# An antibody Fv on the helix and strand of a limpet protein

A histidine stands on a helix of the target, an SGNH hydrolase-type esterase domain-containing protein from Lottia gigantea. Its ring can both stack and hydrogen-bond, and around it lie charged residues, aliphatic residues and the edge of a strand. All structures here are modelled, and every effect on binding is a computed judgement of the interface, not a measurement.

Target sequence: MTTPRPNPETPKPQRTNTRRRLSLTTSPSSPACKPRRHNNEKDKSKWSIPTLTKPTVIIGSSNISNIPFLHPDTQAESYPGARIQHINTLLSKITPTTIPKKVLFHVGLNNQQESGESIHRRMLELLKLAKSKFPSATLYATQIPYSKELQ

Starting Fv: VH: QVHLVQSGSELKKPGASVKVSCKASGYSITDLTIKWVRQAPGQGLEWMGWIDKKLDVIAYAQGFTGRFVFSLDTSVDTAFLEISSLKTEDTGIYYCATSSPSSDLSPYESFFRLDVWGRGTLVTVSS VL: QSVLTQPPSASGTPGQSVNISCSGSSSLIRRNSVYWYQQLPGTAPKLLIYRNNKRPSGVPDRFSGSKSDTSASLAISGLRSEDEADYYCATTGNSFEPQLFGGGTKLTVL

This is the structural model for those sequences.
């Protein structure tokens, strides 16, 4: 089985009409417009998910670091080298205080030495855990939204 | 047992939208994973993606993540495919398909064994 | 690149046997289940073979499937005029990616 790859449409920079950061935003600029890339960990049990605060959440391996611009309503957590079971372990540790509307998983490329049946079973386990942690969320698989499409 | 009944042919101009329906009978649509498959004229079969209510999952194949939207109305056991900003290359037959529920199959086999197909909806996009 | 390759056409006469091949990488064929679909002219696809070699109820045993590391084969014995159709192989693939179809083989019965 092949899963859909991220949406190929990349938002074009819209900053040609430049608002000088609207320097009214003289406050520090937010880094939230780019995915958070977590450290390369030898012991992946040391990974954690920061508090989930946005209505759209993307969780996955290093490929989601390639999203050039996130919508402000999107939180993206990239775990380099993560396999499906590592994301499952991450989710098992959380008790969410804010439930997102949408949760997107992009993981499984690092499981490619396993059979399709094994990978599918791991993904079903992840999705069942995610549904228990985020019972009101719509779960998306293999689609990586970018800010233009996540409104 | 499970049957999928699709809406009739559509003739559209570029830039318009279309919404294809796929009504399930014999089972509640909440017990099914609905897959969508496209077939352009003279071409082969192409997976578009799937939707599953129990998992609350919508998955799109690459190339179908923009103008294509899957949805369900569980009150009438109907799945929908909506295509916006239609282009002439969207012309083709759109099928919905599913696996008959069976306790004899593993979840893996139930997901990929597509033994029930709608008859297809022809969408023609021309100026 | 995940590609399933089928010959674009095949032919036979009534009563003969034909084989339709489906070639791909070992990761596509050996590691995954192979499915076959029949599409009669003007109709929806119909599942013919699942899990490499199993037939759904109602599919005659003159249809059979087999595979090796990089190839799968659909065999049709006792060919009949109603077998004239397009035949597609597909694999289950890995993870979230959609099922991958071969390009199809048009079978003509002469």
């Amino acid at each position: 089985m092949t899963t859909p790859r991220p949406n190929p449409e990349t938002p074009k920079p819209q900053r040609t009409n430049t608002r000088r950061r609207l320097s009214l935003t003289t406050s520090p600029s937010s880094p939230a417009c780019k995915p958070r890339r977590h450290n390369n960990e030898k012991d992946k049990s040391k990974w954690s998910i920061p508090t989930l605060t946005k209505p759209t959440v993307i969780i996955g391996s290093s490929n989601i670091s390639n999203i050039p611009f996130l919508h402000p309503d999107t939180q993206a957590e990239s775990y380099p080298g993560a396999r499906i079971q590592h994301i499952n372990t991450l989710l098992s540790k959380i008790t969410p205080t804010t439930i997102p509307k949408k949760v997107l998983f992009h993981v499984g490329l690092n499981n490619q030495q396993e059979s399709g049946e094994s990978i599918h079973r791991r993904m079903l386990e992840l999705l069942k855990l995610a549904k228990s942690k985020f019972p009101s969320a719509t779960l998306y698989a293999t689609q990586i939204p970018y800010s233009k499409e996540l409104q | 047992q499970v049957h999928l009944v699709q809406s009739g042919s559509e003739l559209k101009k570029p830039g318009a939208s279309v919404k294809v329906s796929c009504k399930a009978s014999g089972y509640s649509i909440t017990d099914l994973t609905i897959k969508w498959v496209r077939q352009a004229p003279g071409q082969g079969l192409e997976w578009m993606g799937w939707i599953d209510k129990k998992l609350d999952v919508i998955a799109y194949a690459q190339g179908f993540t923009g103008r294509f939207v899957f949805s369900l109305d569980t009150s009438v056991d109907t799945a929908f495919l909506e295509i916006s900003s239609l282009k002439t290359e969207d012309t083709g037959i759109y099928y919905c398909a599913t696996s008959s529920p069976s306790s004899d199959l593993s979840p893996y086999e139930s997901f990929f064994r597509l033994d029930v197909w709608g008859r297809g909806t022809l969408v023609t996009v021309s100026s | 690149q995940s590609v399933l390759t089928q010959p674009p056409s095949a032919s036979g006469t009534p009563g003969q046997s034909v084989n339709i091949s489906c070639s791909g990488s070992s990761s596509l064929i050996r590691r995954n289940s192979v499915y076959w679909y029949q599409q009669l002219p003007g109709t929806a696809p119909k599942l013919l073979i699942y899990r490499n070699n199993k037939r759904p109820s109602g599919v005659p045993d003159r249809f059979s499937g087999s595979k090796s590391d990089t190839s799968a084969s659909l065999a049709i014995s006792g060919l009949r005029s109603e077998d004239e159709a397009d035949y597609y192989c597909a694999t289950t693939g890995n993870s979230f990616e959609p099922q991958l179809f071969g390009g199809g083989t048009k079978l003509t019965v002469l």

Binder residues carry the prefix HC (heavy chain) or LC (light chain), and residues without one are the target's. Numbering is sequential along each chain. Each design is made from the best so far, the incumbent, and compared with it.

At the start, HC CDR3 gathers aromatic rings around the histidine, H120. HC CDR2 pairs with the strand at L139, LC CDR1 hydrogen-bonds to the backbone near the beginning of the helix, and LC CDR3 covers aliphatic residues.

## The aliphatic face of the helix

The first design is LC S95F/P98I, both in CDR3. LC S95 grazes I119 and H120, while LC P98 has no persistent partner. With this pair, predicted binding comes out weaker than the incumbent's. The new ring lies against H120, M123, L127 and A141, and LC I98 finds no partner. The Fv repositions and LC F96 loses L127, so the neighbouring phenylalanines may be competing for one patch.

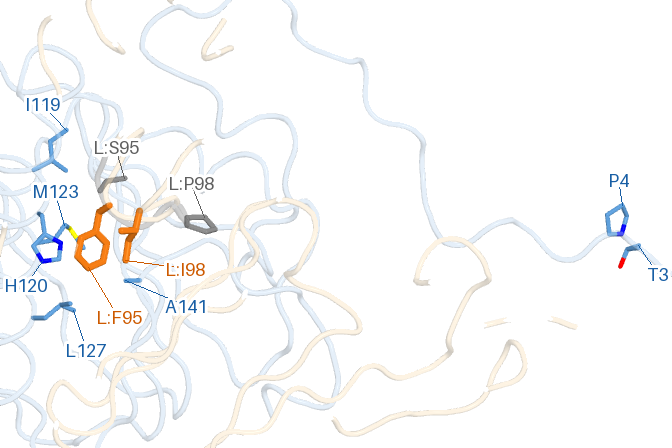
LC S95F/P98I with target I119, H120, M123, L127 and A141; in the close-ups, old side chains are gray, new ones orange and target residues blue. In every panel, a dashed line is a polar contact in that particular model; the text goes by what most predictions agree on, which may be fewer bonds.

HC L55I/LC F96I alters a CDR2 leucine that skims L124, K131 and L139, and the ring resting on M123, L127 and A141. Carrying both, the Fv probably binds about as well as the incumbent, which stays. HC I55 remains peripheral. In an altered pose, LC I96 meets I119 and I144, while HC A59 and HC Y60 reach the strand, perhaps offsetting the lost ring.

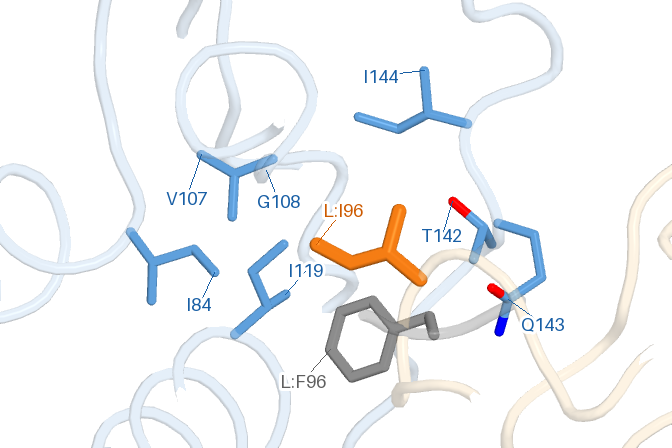
LC F96I with target V107, I119, T142, Q143 and I144.

## The polar residues along the helix

In HC P107D/LC N32D, the CDR3 proline has no lasting contact, and the CDR1 asparagine hydrogen-bonds to the G116 backbone. The predicted result is an improvement, and this design becomes the incumbent. LC D32 keeps the hydrogen bond, and HC D107 has no regular partner. As the Fv resettles, HC L105 gains H120 and L124, and HC F112 leaves H120. The new contacts are indirect, and neither substitution can be credited alone.

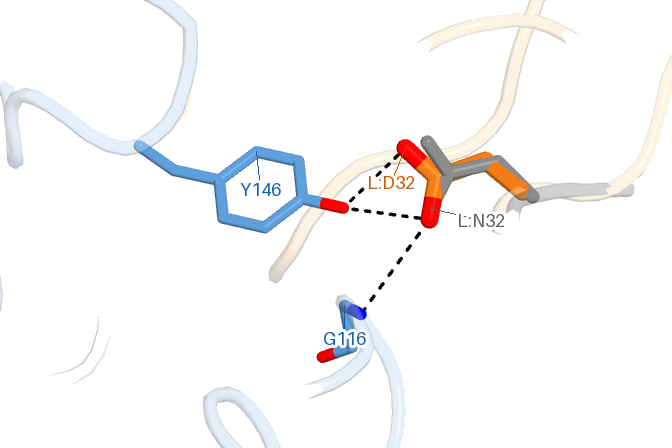
LC N32D with target G116 and Y146, the old binder laid onto the new pose.

HC E109Q/LC S33Y replaces residues in HC CDR3 and LC CDR1 that make no consistent contact. There is reason to expect stronger binding, and both are carried forward. Each new side chain rests against E117, plausibly because removing a negative charge and adding a ring make a better setting for that glutamate. The binder also moves: HC D107 forms a salt bridge with K128, HC Y108 reaches R121 and HC F112 regains H120, while HC L105 lets go.

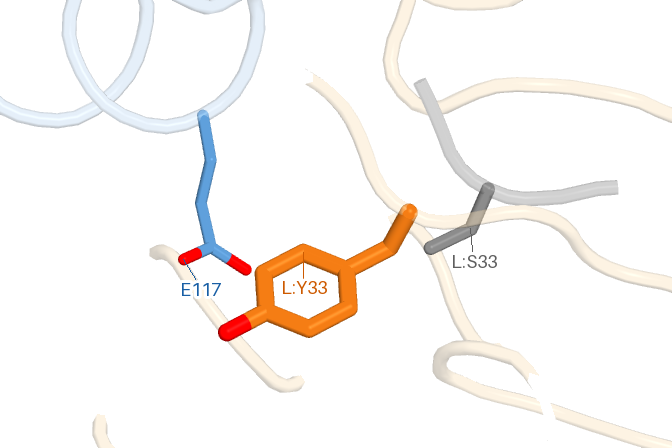
LC S33Y with target E117.

HC D107N exchanges the aspartate paired with K128 for its neutral amide. This is probably a much poorer binder. The asparagine holds no target residue, and the pose changes. Because the side chains are nearly the same size and nothing else is substituted, the charge is the likely reason.

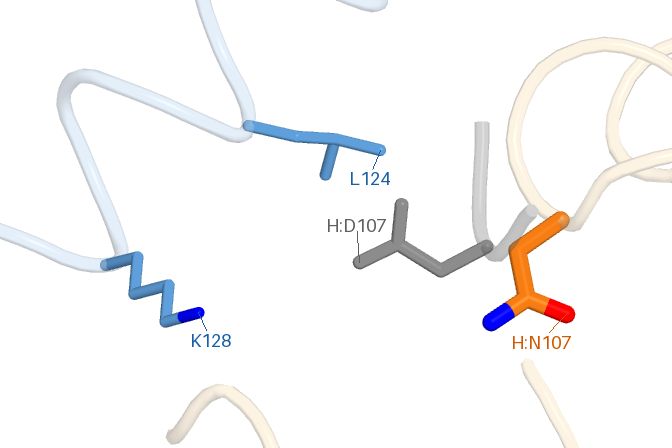
HC D107N with target L124 and K128.

HC Y108V/LC D32W changes the tyrosine lying on E117 and R121, and the aspartate that touches S115 and bonds to the G116 backbone. With these substitutions, computed binding is far weaker. No reliable placement emerges, so new contacts cannot be read. Valine may be too short for the helix surface, or tryptophan too bulky beside the backbone.

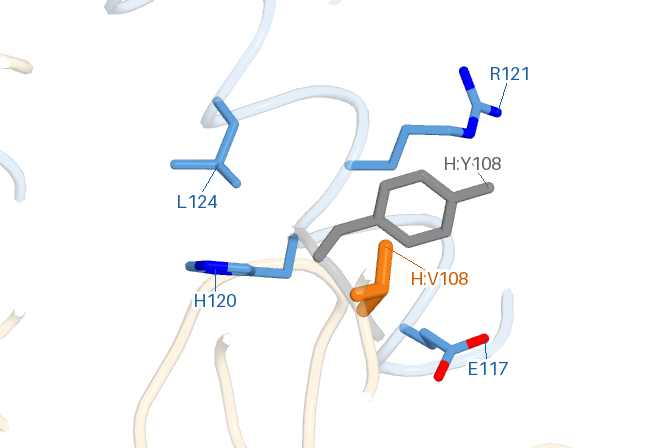
HC Y108V with target E117, H120, R121 and L124, the variant laid onto the earlier design's pose.

HC Y108W/F112L enlarges that same ring over E117 and R121, and removes a ring that touches H120. Carrying the pair, the Fv is probably a weaker binder. HC W108 keeps the tyrosine's partners, and HC L112 touches E117 and H120. Other contacts form along the helix, though HC Y60 loses Y140. The contacts do not clearly explain the decline; leucine may simply fit the histidine less well than a flat ring.

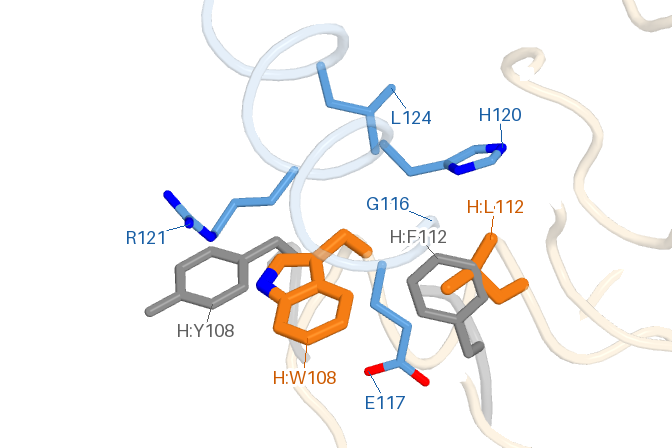
HC Y108W/F112L with target G116, E117, H120, R121 and L124.

## The strand edge and the loop before the helix

In HC I58L/LC D32Q, the CDR2 isoleucine lies against T138 and Y140 and shares backbone hydrogen bonds with L139 and A141. The aspartate holds S115 and G116. The prediction is a step back from the incumbent. LC Q32 keeps its partners, but HC L58 loses the A141 bond, HC Y60 leaves Y140, and LC R31 loses its bonds to Q112 and Q113. Leucine favours strand geometry less than isoleucine does, and the longer glutamine may disturb its neighbour.

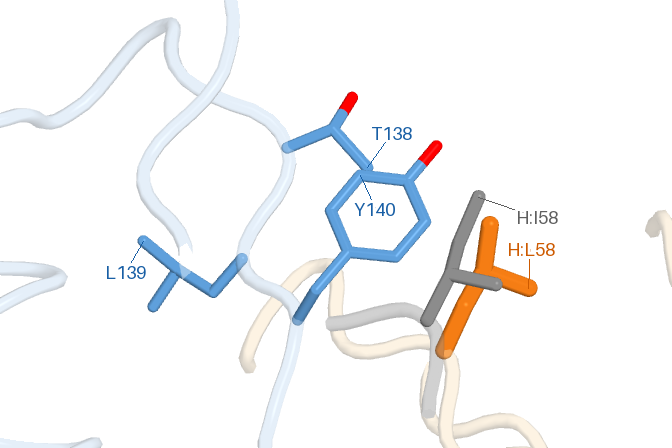
HC I58L with target T138, L139 and Y140.

LC R31L/S95T substitutes the arginine that bonds to the Q112 and Q113 backbone and leans on Q113 and S115. The serine only brushes G108, L109, I119 and Q143. There is reason to expect much weaker binding. LC T95 gains a hydrogen bond to H120 and contact with M123, but LC L31 merely skims the loop, and HC Y60 loses Y140. A leucine side chain cannot donate hydrogen bonds, which may outweigh whatever threonine adds.

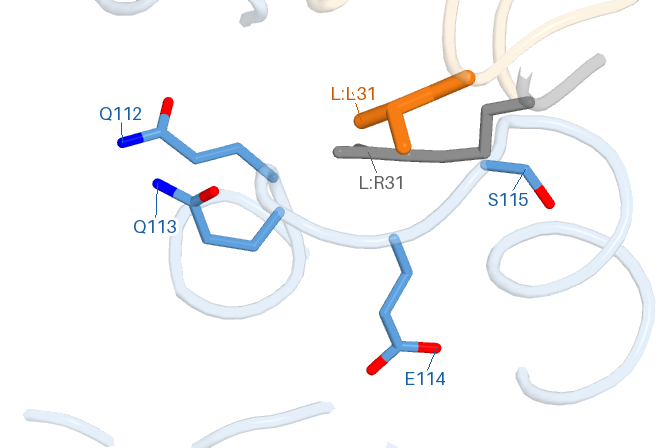
LC R31L with target Q112, Q113, E114 and S115.

HC I58V/LC R51K shortens the isoleucine paired along T138 to A141 and replaces a CDR2 arginine that forms a salt bridge with E117. The design probably binds far less well. In a displaced pose, HC V58 keeps L139 and Y140 but loses T138 and A141, and LC K51 no longer engages the target. Branching and charge are conserved, so the reach of isoleucine, the forked tip of arginine, or both may matter.

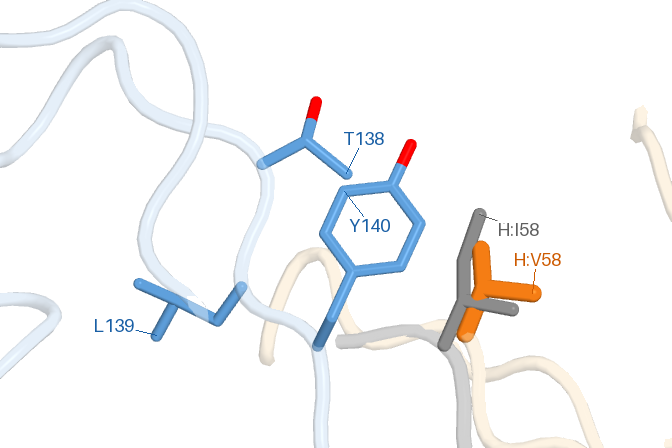
HC I58V with target T138, L139 and Y140.

## LC CDR3 and the flanks of the helix

LC Q99L changes a CDR3 residue with no regular target partner. With this substitution, predicted binding comes out stronger, and the design becomes the incumbent. The leucine does not engage the target either, but the Fv adjusts so that HC Y108 meets H120 and LC S95 bonds to the V107 backbone. The effect appears indirect, possibly through the shape of the loop.

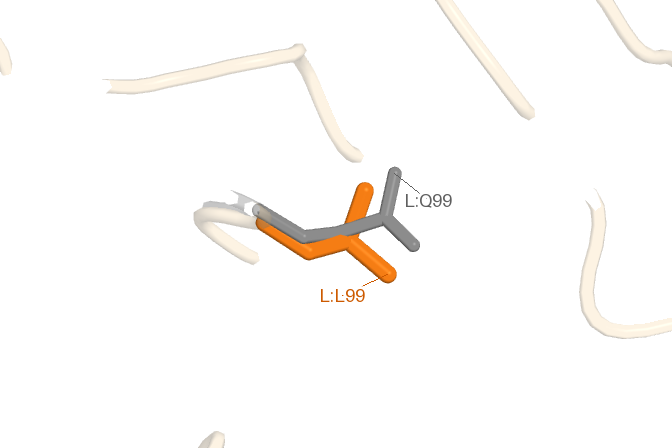
LC Q99L, with no target residue close enough to be drawn.

HC L55F/LC Y33D replaces the leucine against K128 and the tyrosine against E117. Carrying these, the Fv is probably a far weaker binder. HC F55 touches L127 as well as K128, but LC D33 puts a negative charge close to E117. The binder moves, and HC W50 loses its contacts with H120 and L127. Repulsion is a plausible cause, although the larger HC residue may contribute.

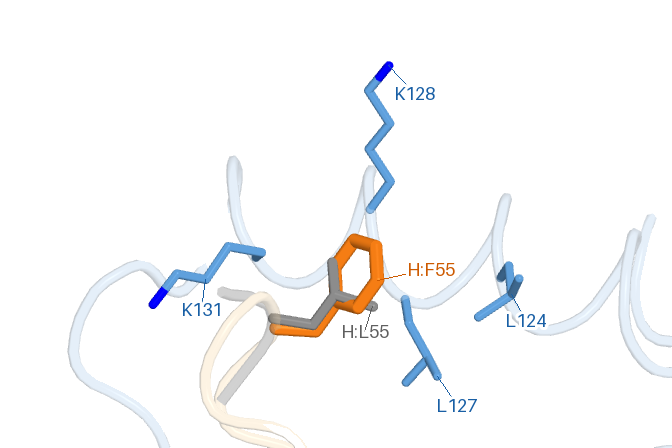
HC L55F with target L124, L127, K128 and K131.

In HC F112S/LC N94L, the phenylalanine covers E117 and H120, and the asparagine lightly touches I119. The computed outcome is a large regression. HC S112 falls out of contact, while LC L94 finds Y146 in a rearranged complex. HC W50 leaves the helix and HC I58 loses its A141 bond. New peripheral contacts apparently cannot make up for losses at the centre.

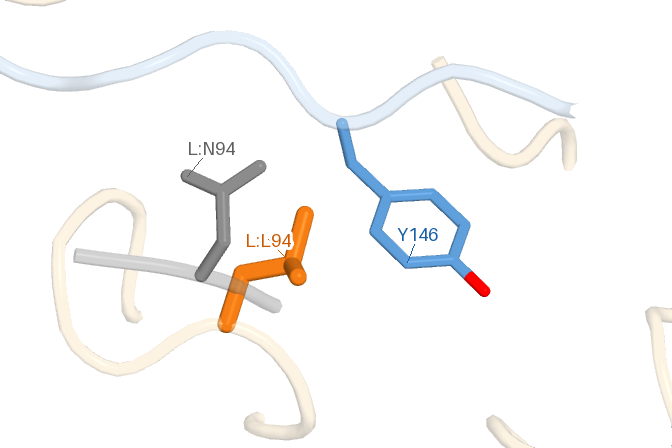
LC N94L with target Y146, the old binder laid onto the new pose.

LC T92R places a long, charged side chain where threonine sits against G116. There is reason to expect far weaker binding. The modelled complex has no dependable arrangement, leaving no contacts to interpret. Glycine lets a partner approach the backbone closely, and arginine probably does not fit there, despite the nearby glutamates.

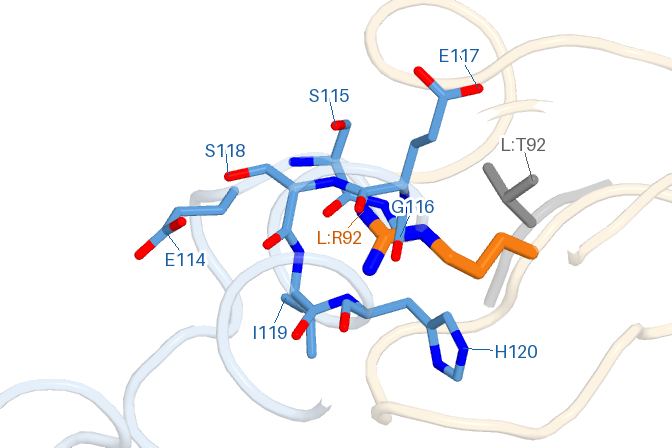
LC T92R with target E114, S115, G116, E117, I119 and H120, the variant laid onto the earlier design's pose.

## The whole interface

The best design carries HC P107D/E109Q and LC N32D/S33Y/Q99L. It is predicted to bind far better than the starting Fv, with a confidently modelled interface.

Final Fv: VH: QVHLVQSGSELKKPGASVKVSCKASGYSITDLTIKWVRQAPGQGLEWMGWIDKKLDVIAYAQGFTGRFVFSLDTSVDTAFLEISSLKTEDTGIYYCATSSPSSDLSDYQSFFRLDVWGRGTLVTVSS VL: QSVLTQPPSASGTPGQSVNISCSGSSSLIRRDYVYWYQQLPGTAPKLLIYRNNKRPSGVPDRFSGSKSDTSASLAISGLRSEDEADYYCATTGNSFEPLLFGGGTKLTVL

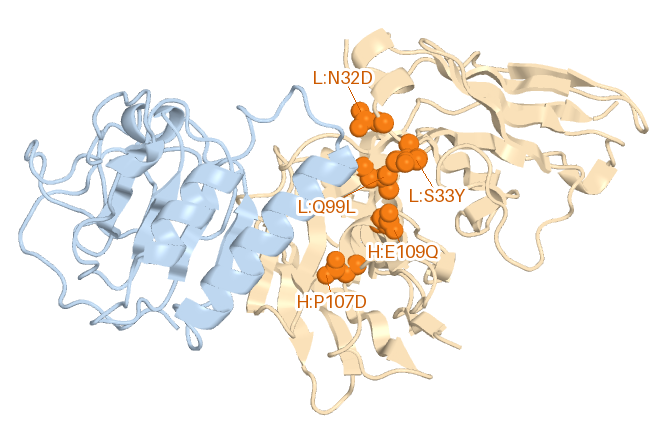
The final complex, with the target pale blue, the binder pale orange and side chains that differ from the start as orange spheres.

The predictions favour aromatic cover for H120, supplied by HC W50, Y108, F111 and F112. They favour a negative charge at HC 107 opposite K128, the clearest directly tested contact. Around E117 they favour LC R51 with neutral neighbours, LC Y33 and HC Q109. The strand suits isoleucine at HC 58, with backbone pairing to L139 and A141, while HC D56 meets K131. The beginning of the helix suits hydrogen bonding from LC R31 and LC D32 and a compact residue at LC 92. Leucine at LC 99 seems to help from outside the contact surface.

They disfavour bulk against G116, an acid beside E117, loss of the charge facing K128, and smaller replacements for the rings on the helix. Much of this rests on paired substitutions, so the individual preferences remain inferences.